The site on this target, an Hpt domain-containing protein from Lachnospiraceae, poses a mixed chemical problem. It is a mostly helical surface where nonpolar side chains lie close to arginines and acidic residues. A nanobody has to cover the greasy parts without stranding a charge away from water or a partner.

Target sequence: MGVFIDKLEAYGADTEVGLARFAGDEGLYERCFYMLIDDENFATLQEAVAAKKYDEAFSAAHALKGVVGNLELAPLYQAVSVAVESLRASKLDNIEAEVAKVAEEYEKIKAL

Starting nanobody: EVQLVESGGGLVQAGGSLRLSCVASGITPNRYVAAWYRQPPGNERDWVATILNRLIEYADSVKGRFTVSRDNAKNTLYLQMNSLEPEDTATYYCWDNDPRIWGQGTLVTVSS

This is the structural model for those sequences.
């Protein structure tokens, strides 16, 4: 088990399921993790919420949720899922706080 | 159930081009991580390229010659292969991270 997998486990990822999702290819799993770090959807989500462009915010959050779920990054997945469901339901009272929680989790994975 | 069907393989001379297609049926439109692999005759399956949302990464051996694109309306992933070399001879597979399925493959043979 490599250093990358150990870091993800410490974050709270379910790496056994994650490796299985990537056909047991740890190299691909790690590659996709770093591709997520460069993914534009989190920045798009923040910008769209700030501009009150909630259709765009939903599209970005939903795309981010899909990738984060594929990587089994459970804490970030939970935070993004909350924002996605609020946007889907047009329940926007707490959307800024929910996106702030996503930001917090995103910074944690960037620091690994 | 999701199924992946590759097509577009065939016999081509060195220097030639082919475009492979991977059509996904039974789709959720929000699956954003997919890959191309290839298996040369008598060898293990090798990674070729990954698409994660709008980000694409390539194996060094194909970078600059192969291009991945996606048509979400058709649930189709493409692999444009240019400047083909005999070493590109392989069965090409598409793979989807969720639900972790492979297609049946399409054979590409590059002759000298």
């Amino acid at each position: 088990m490599g250093v990358f997998i150990d870091k993800l486990e410490a974050y709270g990822a379910d790496t056994e399921v994650g490796l299985a999702r990537f056909a047991g290819d740890e190299g691909l799993y790690e590659r996709c993790f770093y591709m997520l770090i460069d993914d534009e959807n989190f920045a798009t989500l923040q910008e769209a919420v700030a501009a009150k462009k909630y259709d765009e915010a939903f599209s970005a959050a939903h795309a981010l949720k899909g990738v984060v779920g594929n990587l089994e990054l459970a804490p970030l997945y939970q935070a993004v899922s909350v924002a996605v469901e609020s946007l889907r339901a047009s329940k926007l009272d707490n959307i800024e706080a929910e996106v702030a929680k996503v930001a917090e989790e995103y910074e944690k994975i960037k620091a690994l | 159930e999701v199924q992946l069907v590759e097509s577009g393989g065939g016999l081509v001379q060195a220097g030639g081009s082919l475009r492979l297609s991977c059509v996904a049926s039974g789709i959720t439109p929000n699956r954003y991580v997919a890959a191309w692999y290839r298996q040369p005759p008598g060898n293990e399956r090798d990674w070729v390229a990954t698409i994660l949302n709008r980000l694409i990464e390539y194996a060094d051996s194909v970078k600059g010659r192969f291009t991945v694109s996606r048509d979400n309306a058709k649930n189709t992933l493409y692999l444009q292969m240019n400047s083909l070399e005999p070493e590109d001879t392989a069965t090409y597979y598409c793979w989807d991270n969720d639900p972790r399925i492979w297609g049946q493959g399409t054979l590409v043979t590059v002759s000298s």

Every structure and outcome here is computed, and none is measured in an assay. Numbering runs sequentially along each chain, with no antibody scheme. Edits are always to the binder, and each step is compared with the running best, initially the starting nanobody.

## Step 1: E57L+W95K

In CDR2, E57 forms a salt bridge with target R31 and touches target M35. In CDR3, W95 lies against target R21, F22 and L28. The pair gives a large predicted loss, with no reliable pose to inspect. Removing a charge partner and putting lysine on a largely nonpolar patch could each be costly.

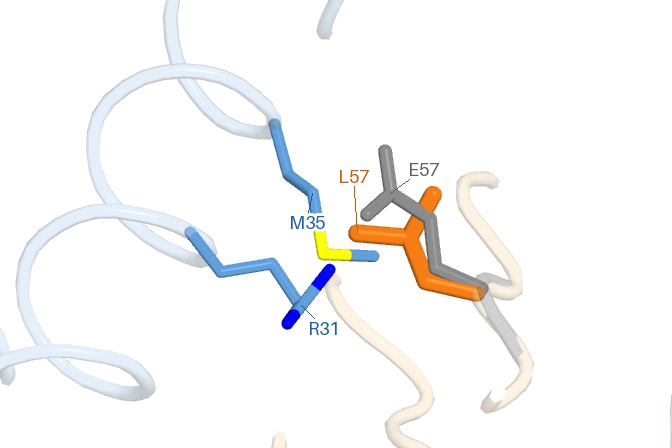
E57L near target R31 and M35, with the variant laid onto the earlier pose; close-ups show old side chains gray, new ones orange and target residues blue. Here and below, any dashes link polar atoms that lie close in one sampled model; some don't hold up in repeat predictions, and the text doesn't count them.

## Step 2: T50Y+N53M

Both positions are in CDR2, where T50 touches target L28 and M35, and N53 hydrogen-bonds to target D39 beside target V67. The variant comes out behind in the prediction, and its placement is uncertain. Tyrosine may be too bulky for the threonine's space, but methionine's part cannot be separated out.

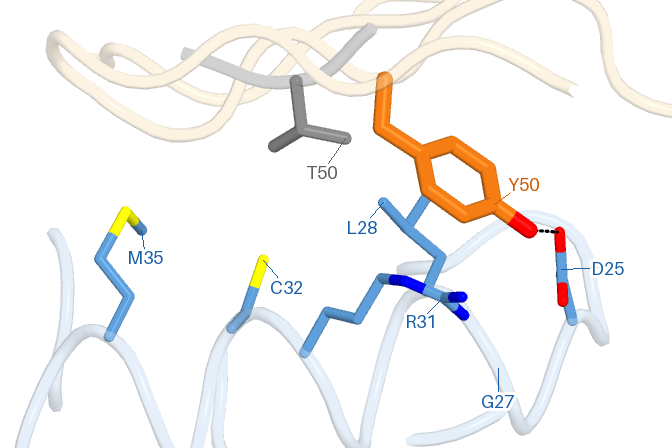
T50Y with target L28, R31, C32 and M35.

## Step 3: N53G+R100E

N53 again gives up its contacts with target D39 and V67, while R100 in CDR3 starts out against target R21. The calculation strongly disfavors this pair and settles on no dependable pose. Glycine offers no side chain and may loosen CDR2, although the charge reversal could also contribute.

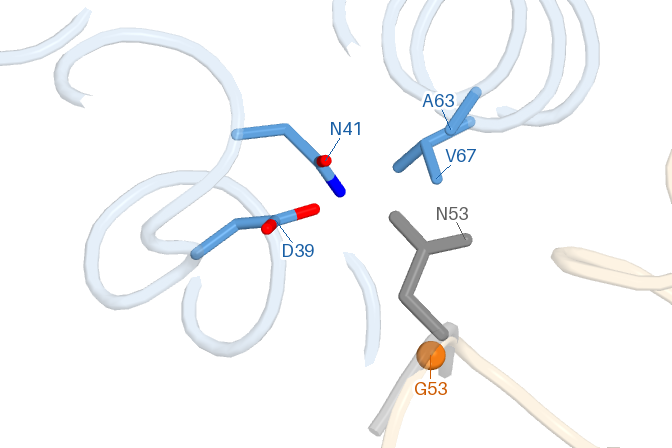
N53G with target D39, N41, A63 and V67.

## Step 4: L55Q

L55 in CDR2 rests against target M35, D38 and D39. Glutamine is predicted to bind better and enters the running best. Q55 still touches target M35 and D38 and adds a hydrogen bond to the M35 backbone, while binder W95 loses contact with target R21. An amide probably suits this acidic edge better than leucine, since it can both cover surface and satisfy a polar group.

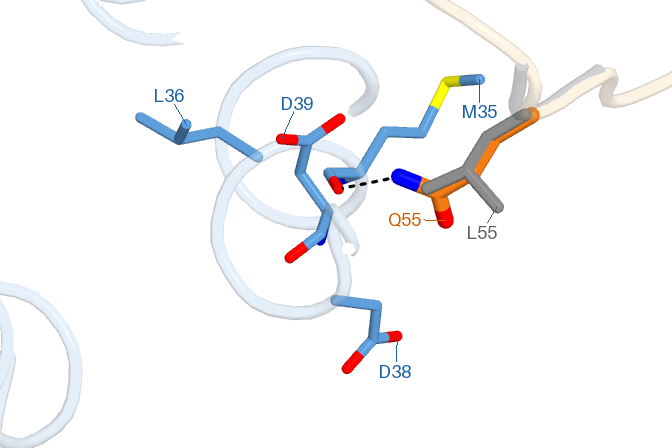
L55Q with target M35, L36, D38 and D39.

## Step 5: L52N+N53M

L52 in CDR2 sits among target C32, M35 and V67, and its neighbor N53 hydrogen-bonds to target D39. The result is a large predicted loss, without a trustworthy pose. Methionine at 53 also appears in the milder loss of step 2, so suspicion falls on a polar amide in leucine's nonpolar surroundings, though neither edit is tested alone.

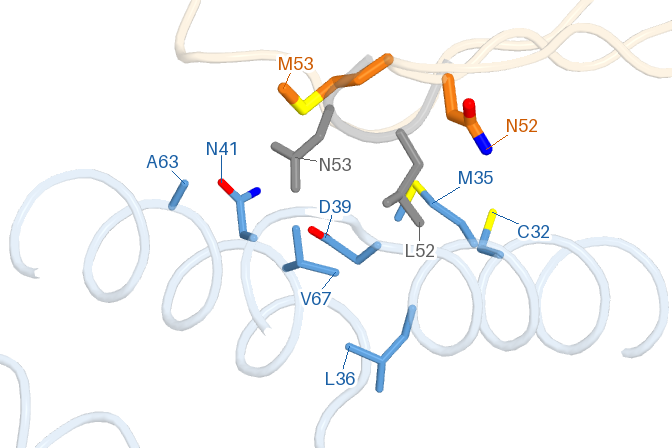
L52N+N53M with target C32, M35, D39 and V67.

## Step 6: D98E

In the running best, D98 in CDR3 only grazes target R21 and N70. The prediction is essentially unchanged, so aspartate stays. E98 does reach a salt bridge with target R21, and binder W95 regains that arginine while losing target L28. An exposed ion pair may earn little because water already serves both charges well.

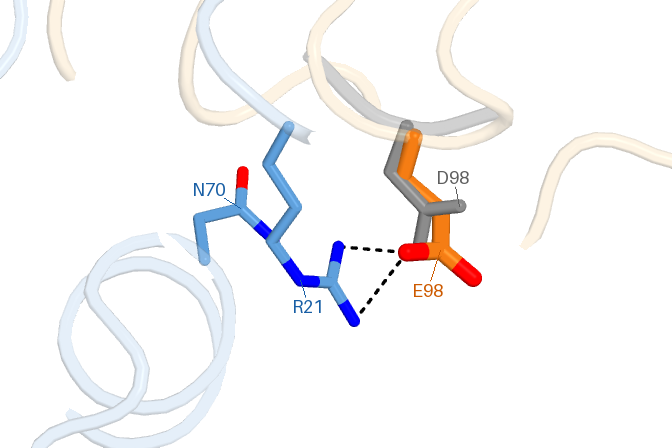
D98E with target R21 and N70.

## Step 7: Y32P+N97Q

Y32 in CDR1 hydrogen-bonds to target H62 and covers target A63 and G66. N97 in CDR3 hydrogen-bonds to target R21 and touches target F22 and N70. The variant comes out level and is not kept.

P32 contacts target V67, and Q97 hydrogen-bonds to target N70 and the R21 backbone. Binder W95 picks up target R21 and A23, but binder V33 and Y37 lose target N70 and L28, respectively. The gains and losses seem to cancel.

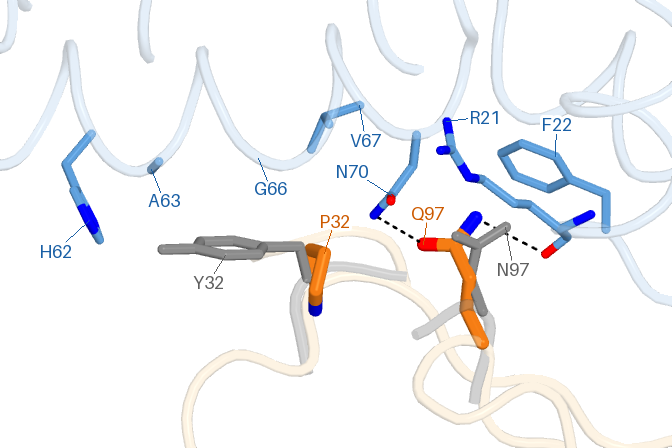
Y32P+N97Q with target R21, F22, H62, V67 and N70.

## Step 8: V33L+T50W

V33 in CDR1 touches target F22 and N70, while T50 lies against target L28 and M35. Enlarging both is heavily disfavored by the calculation, and the binder cannot be placed with confidence. Crowding is plausible, particularly as both aromatic replacements at 50 occur in variants that fall behind.

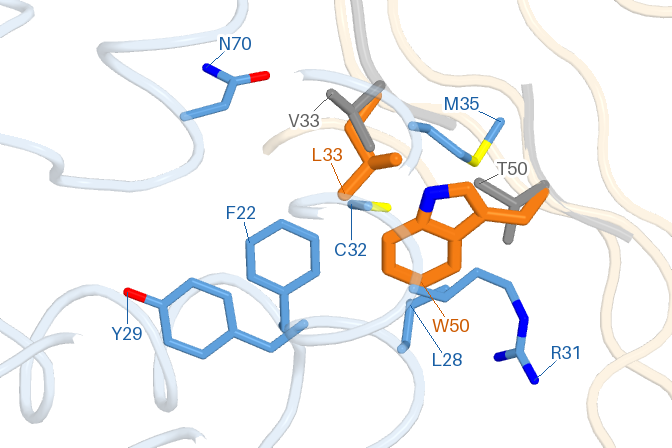
V33L+T50W near target F22, L28, M35 and N70, with the variant laid onto the earlier pose.

## Step 9: V33Y

This time the valine beside target F22 and N70 changes alone. Tyrosine is predicted to bind much worse. It reaches target F22 and C32, and CDR3 gains contacts with target A20 and A23. However, binder Y37 loses its hydrogen bond to target D25, binder T50 leaves target M35, and binder W95 leaves target F22. The ring apparently finds room at the expense of the surrounding interface.

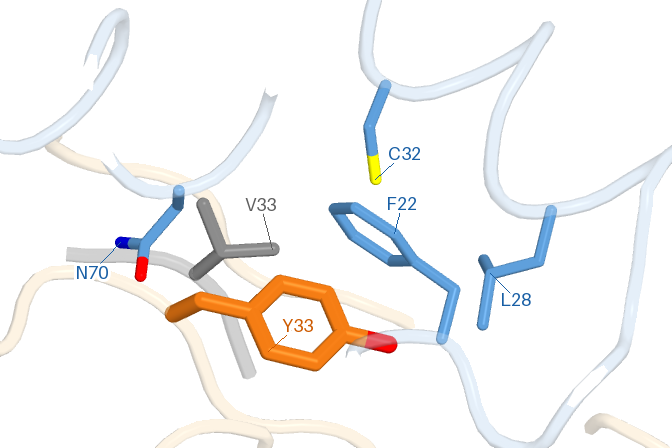
V33Y with target F22, L28, C32 and N70.

## Step 10: Y32W+V33D

Y32 contacts target H62, A63 and G66, and V33 contacts target F22 and N70. The prediction puts this variant far behind and offers no credible pose. Burying aspartate beside a phenylalanine is a likely penalty, though the larger ring at 32 may share the blame.

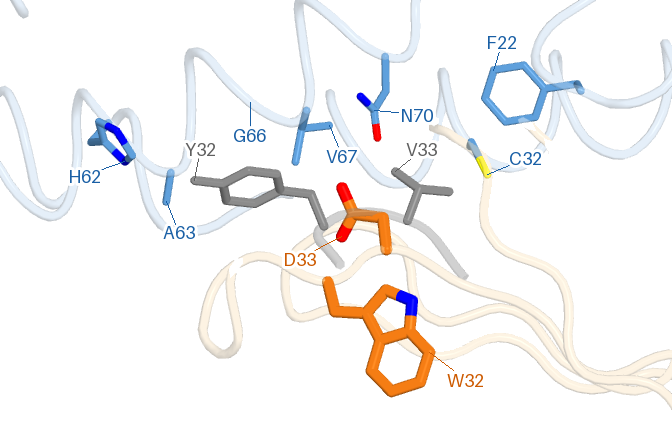
Y32W+V33D near target F22, H62, A63 and N70, with the variant laid onto the earlier pose.

## Step 11: E57D+N97L

E57 pairs with target R31 and touches target M35. N97 hydrogen-bonds to target R21 and sits by target F22 and N70. Together the edits bring a predicted loss. D57 preserves the salt bridge, whereas L97 keeps the same neighbors without the hydrogen bond. Binder V33 and Y37 also slip off target N70 and L28. The missing amide is the likelier cause, since glutamine at 97 is tolerated in step 7.

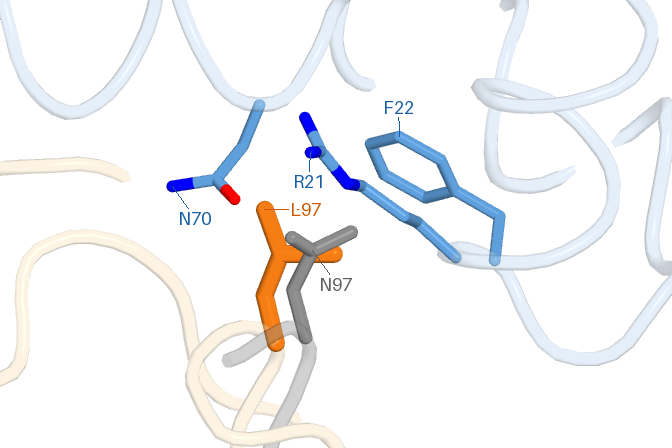
N97L with target R21, F22 and N70.

## Step 12: Y32P+R100E

Y32 holds its hydrogen bond to target H62 and its contacts with target A63 and G66. R100 touches target R21, bringing like charges close. The calculation disfavors the combination. P32 meets target G66 and V67, and E100 meets target R21 and A23 without a salt bridge, while binder V33 loses target N70. The contacts do not clearly explain why this falls behind when step 7, also with proline, does not.

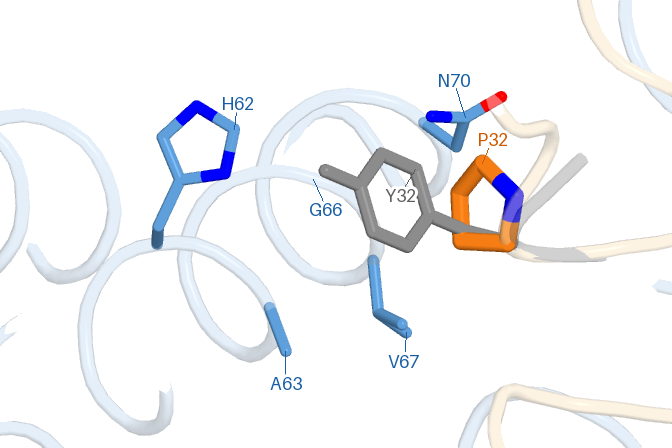
Y32P with target H62, A63, G66, V67 and N70.

## Step 13: V33H

Histidine replaces the valine next to target F22 and N70. A large predicted loss follows, with no well-defined pose. Taken with tyrosine, this suggests that the space is poorly suited to a flat ring with polar atoms.

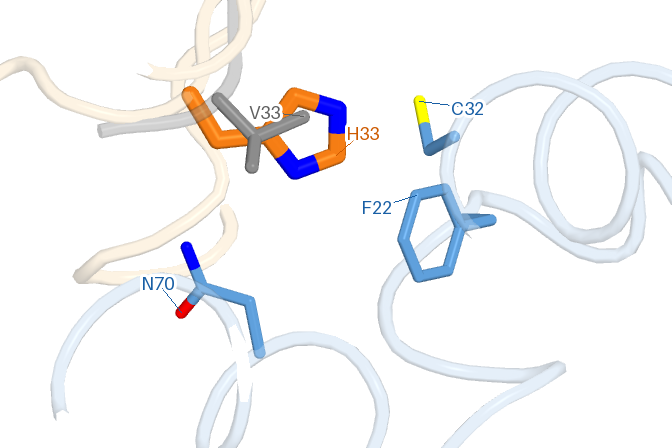
V33H with target F22, C32 and N70.

## Step 14: R31K+N53L

The binder's own R31, in CDR1, has no consistent target contact, and N53 hydrogen-bonds to target D39. This pair comes out ahead in the prediction, and both edits join the running best.

K31 likewise makes no lasting contact, while L53 settles against target A63 and V67. Binder W95 gains target A23, although binder Y32 loses its hydrogen bond, V33 loses target N70 and N97 loses target F22. Leucine's nonpolar fit is the probable benefit, but it is not isolated. The earlier methionine variants carry other edits, so they cannot show whether any hydrophobic residue would do.

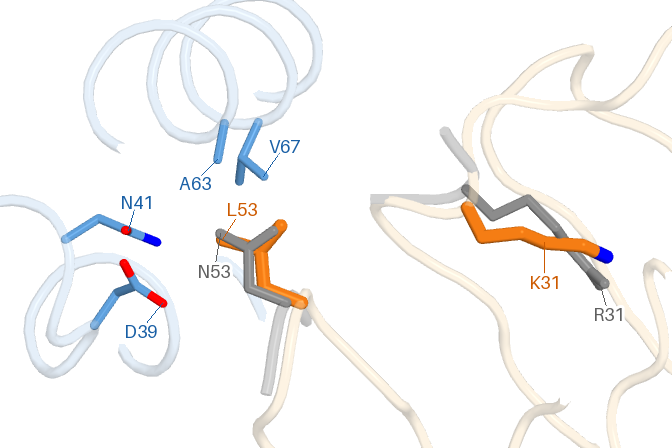
R31K+N53L with target D39, N41, A63 and V67.

## Step 15: Y32P+I56T+W95F

Y32 now lies against target G66 and V67, I56 in CDR2 just brushes target M35, and W95 touches target F22 and A23. The trio yields a predicted gain, and all of it is carried forward.

P32 adds target N70, T56 remains peripheral, and F95 adds target L28. Binder N97 gains target R21 and F22 and binder D98 gains target R21, while binder V33 loses target F22. The smaller ring at 95 may let CDR3 sit closer. Proline may also cost less now that tyrosine has no hydrogen bond to surrender, but no single edit can take the credit.

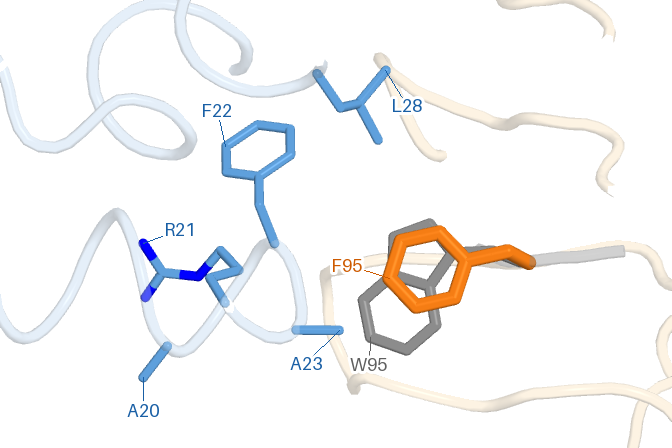
W95F with target R21, F22, A23 and L28.

## Step 16: R100E

R100 now hydrogen-bonds to the backbone of target A20 and touches target A23. Reversing its charge makes no real difference to the prediction, and arginine stays. E100 keeps target A23 but drops the hydrogen bond. The position seems tolerant, which hints that the partner edits matter more in steps 3 and 12, although the background differs there.

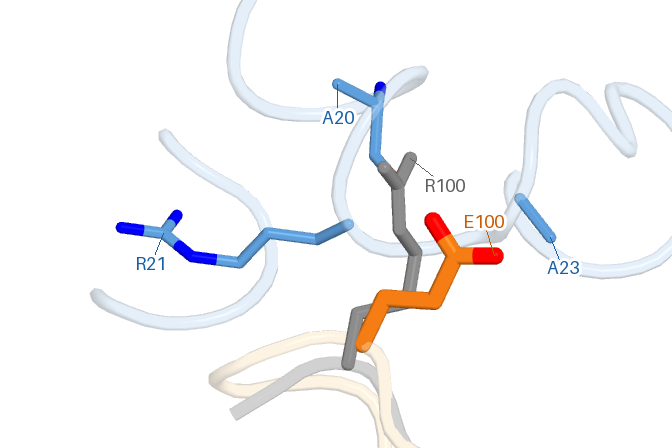
R100E with target A20, R21 and A23.

## Step 17: I51R+L53F+R100Y

I51 in CDR2 is in only marginal contact with target M35, L53 covers target A63 and V67, and R100 contacts target A20 and A23. This variant is predicted to bind far worse.

R51 stays marginal, F53 extends to target D39, and Y100 touches target R21 and A23. Binder Q55 and D98 lose target D38 and R21, respectively. Phenylalanine may crowd the acidic edge, or arginine may disturb the base of CDR2, but the contacts alone do not account for so large a drop.

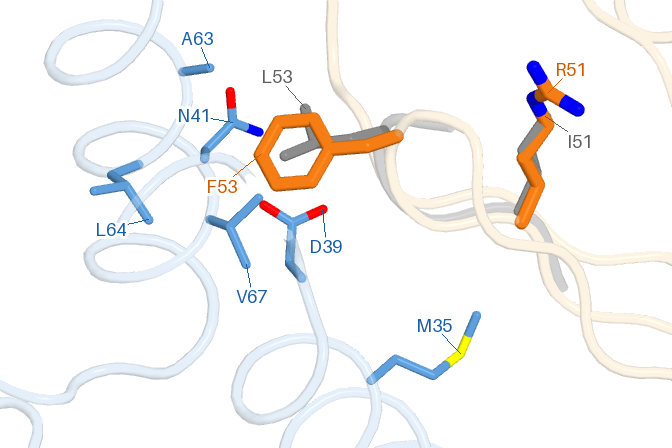
I51R+L53F with target M35, D39, A63 and V67.

## Step 18: V33I+E57D

By now V33 only skims target F22, C32 and N70, and E57 touches target R31 and M35 without a salt bridge. The calculation favors the pair, which becomes the running best.

I33 makes firm contact with all of those neighbors, and D57 forms a salt bridge with target R31, although binder Q55 loses target D38 and F95 loses target L28. Isoleucine plausibly fills a small gap while keeping valine's branching near the backbone, which every other replacement at 33 lacks. Aspartate may help too, so the credit remains shared.

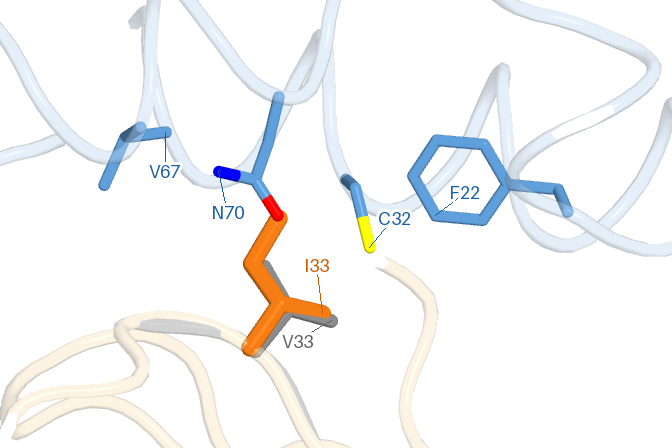
V33I with target F22, C32, V67 and N70.

## The resulting design

The overall best carries R31K+Y32P+V33I+N53L+L55Q+I56T+E57D+W95F. It comes out far ahead of the start in the prediction, with a confidently modelled interface.

Final sequence: EVQLVESGGGLVQAGGSLRLSCVASGITPNKPIAAWYRQPPGNERDWVATILLRQTDYADSVKGRFTVSRDNAKNTLYLQMNSLEPEDTATYYCFDNDPRIWGQGTLVTVSS

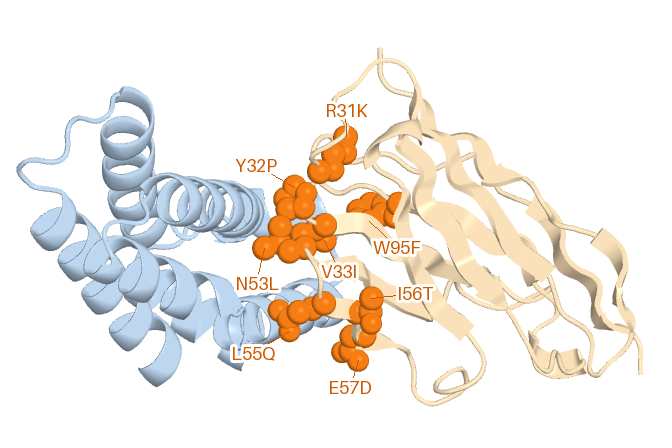
The whole final complex, with the target pale blue, the binder pale orange and side chains that differ from the start as orange spheres.

## What the target wants

The predictions favor a close-fitting nonpolar center. Binder L52 and L53 cover the patch formed by target C32, M35, A63 and V67, with P32 alongside on target G66 and V67. I33 and F95 meet target F22, while T50 and the framework's Y37 and W47 surround target L28. Position 33 has the clearest preference, for a compact, beta-branched hydrophobic side chain.

Around that center, the calculations favor polar partners. Binder Q55 bonds to the target M35 backbone, and an amide at 97 bonds to target N70 or R21. Acids at 57 and 98 pair with target R31 and R21. Binder R54 and Y37, never edited, engage target E40 and D25. Position 100 appears more forgiving.

On these predictions, avoid tyrosine or histidine at 33. With less certainty, since they come in combined edits, also avoid large rings at 50 or 53, glycine at 53, polar or charged groups at 33, 52 or 95, and leucine in place of the polar residues at 57 and 97.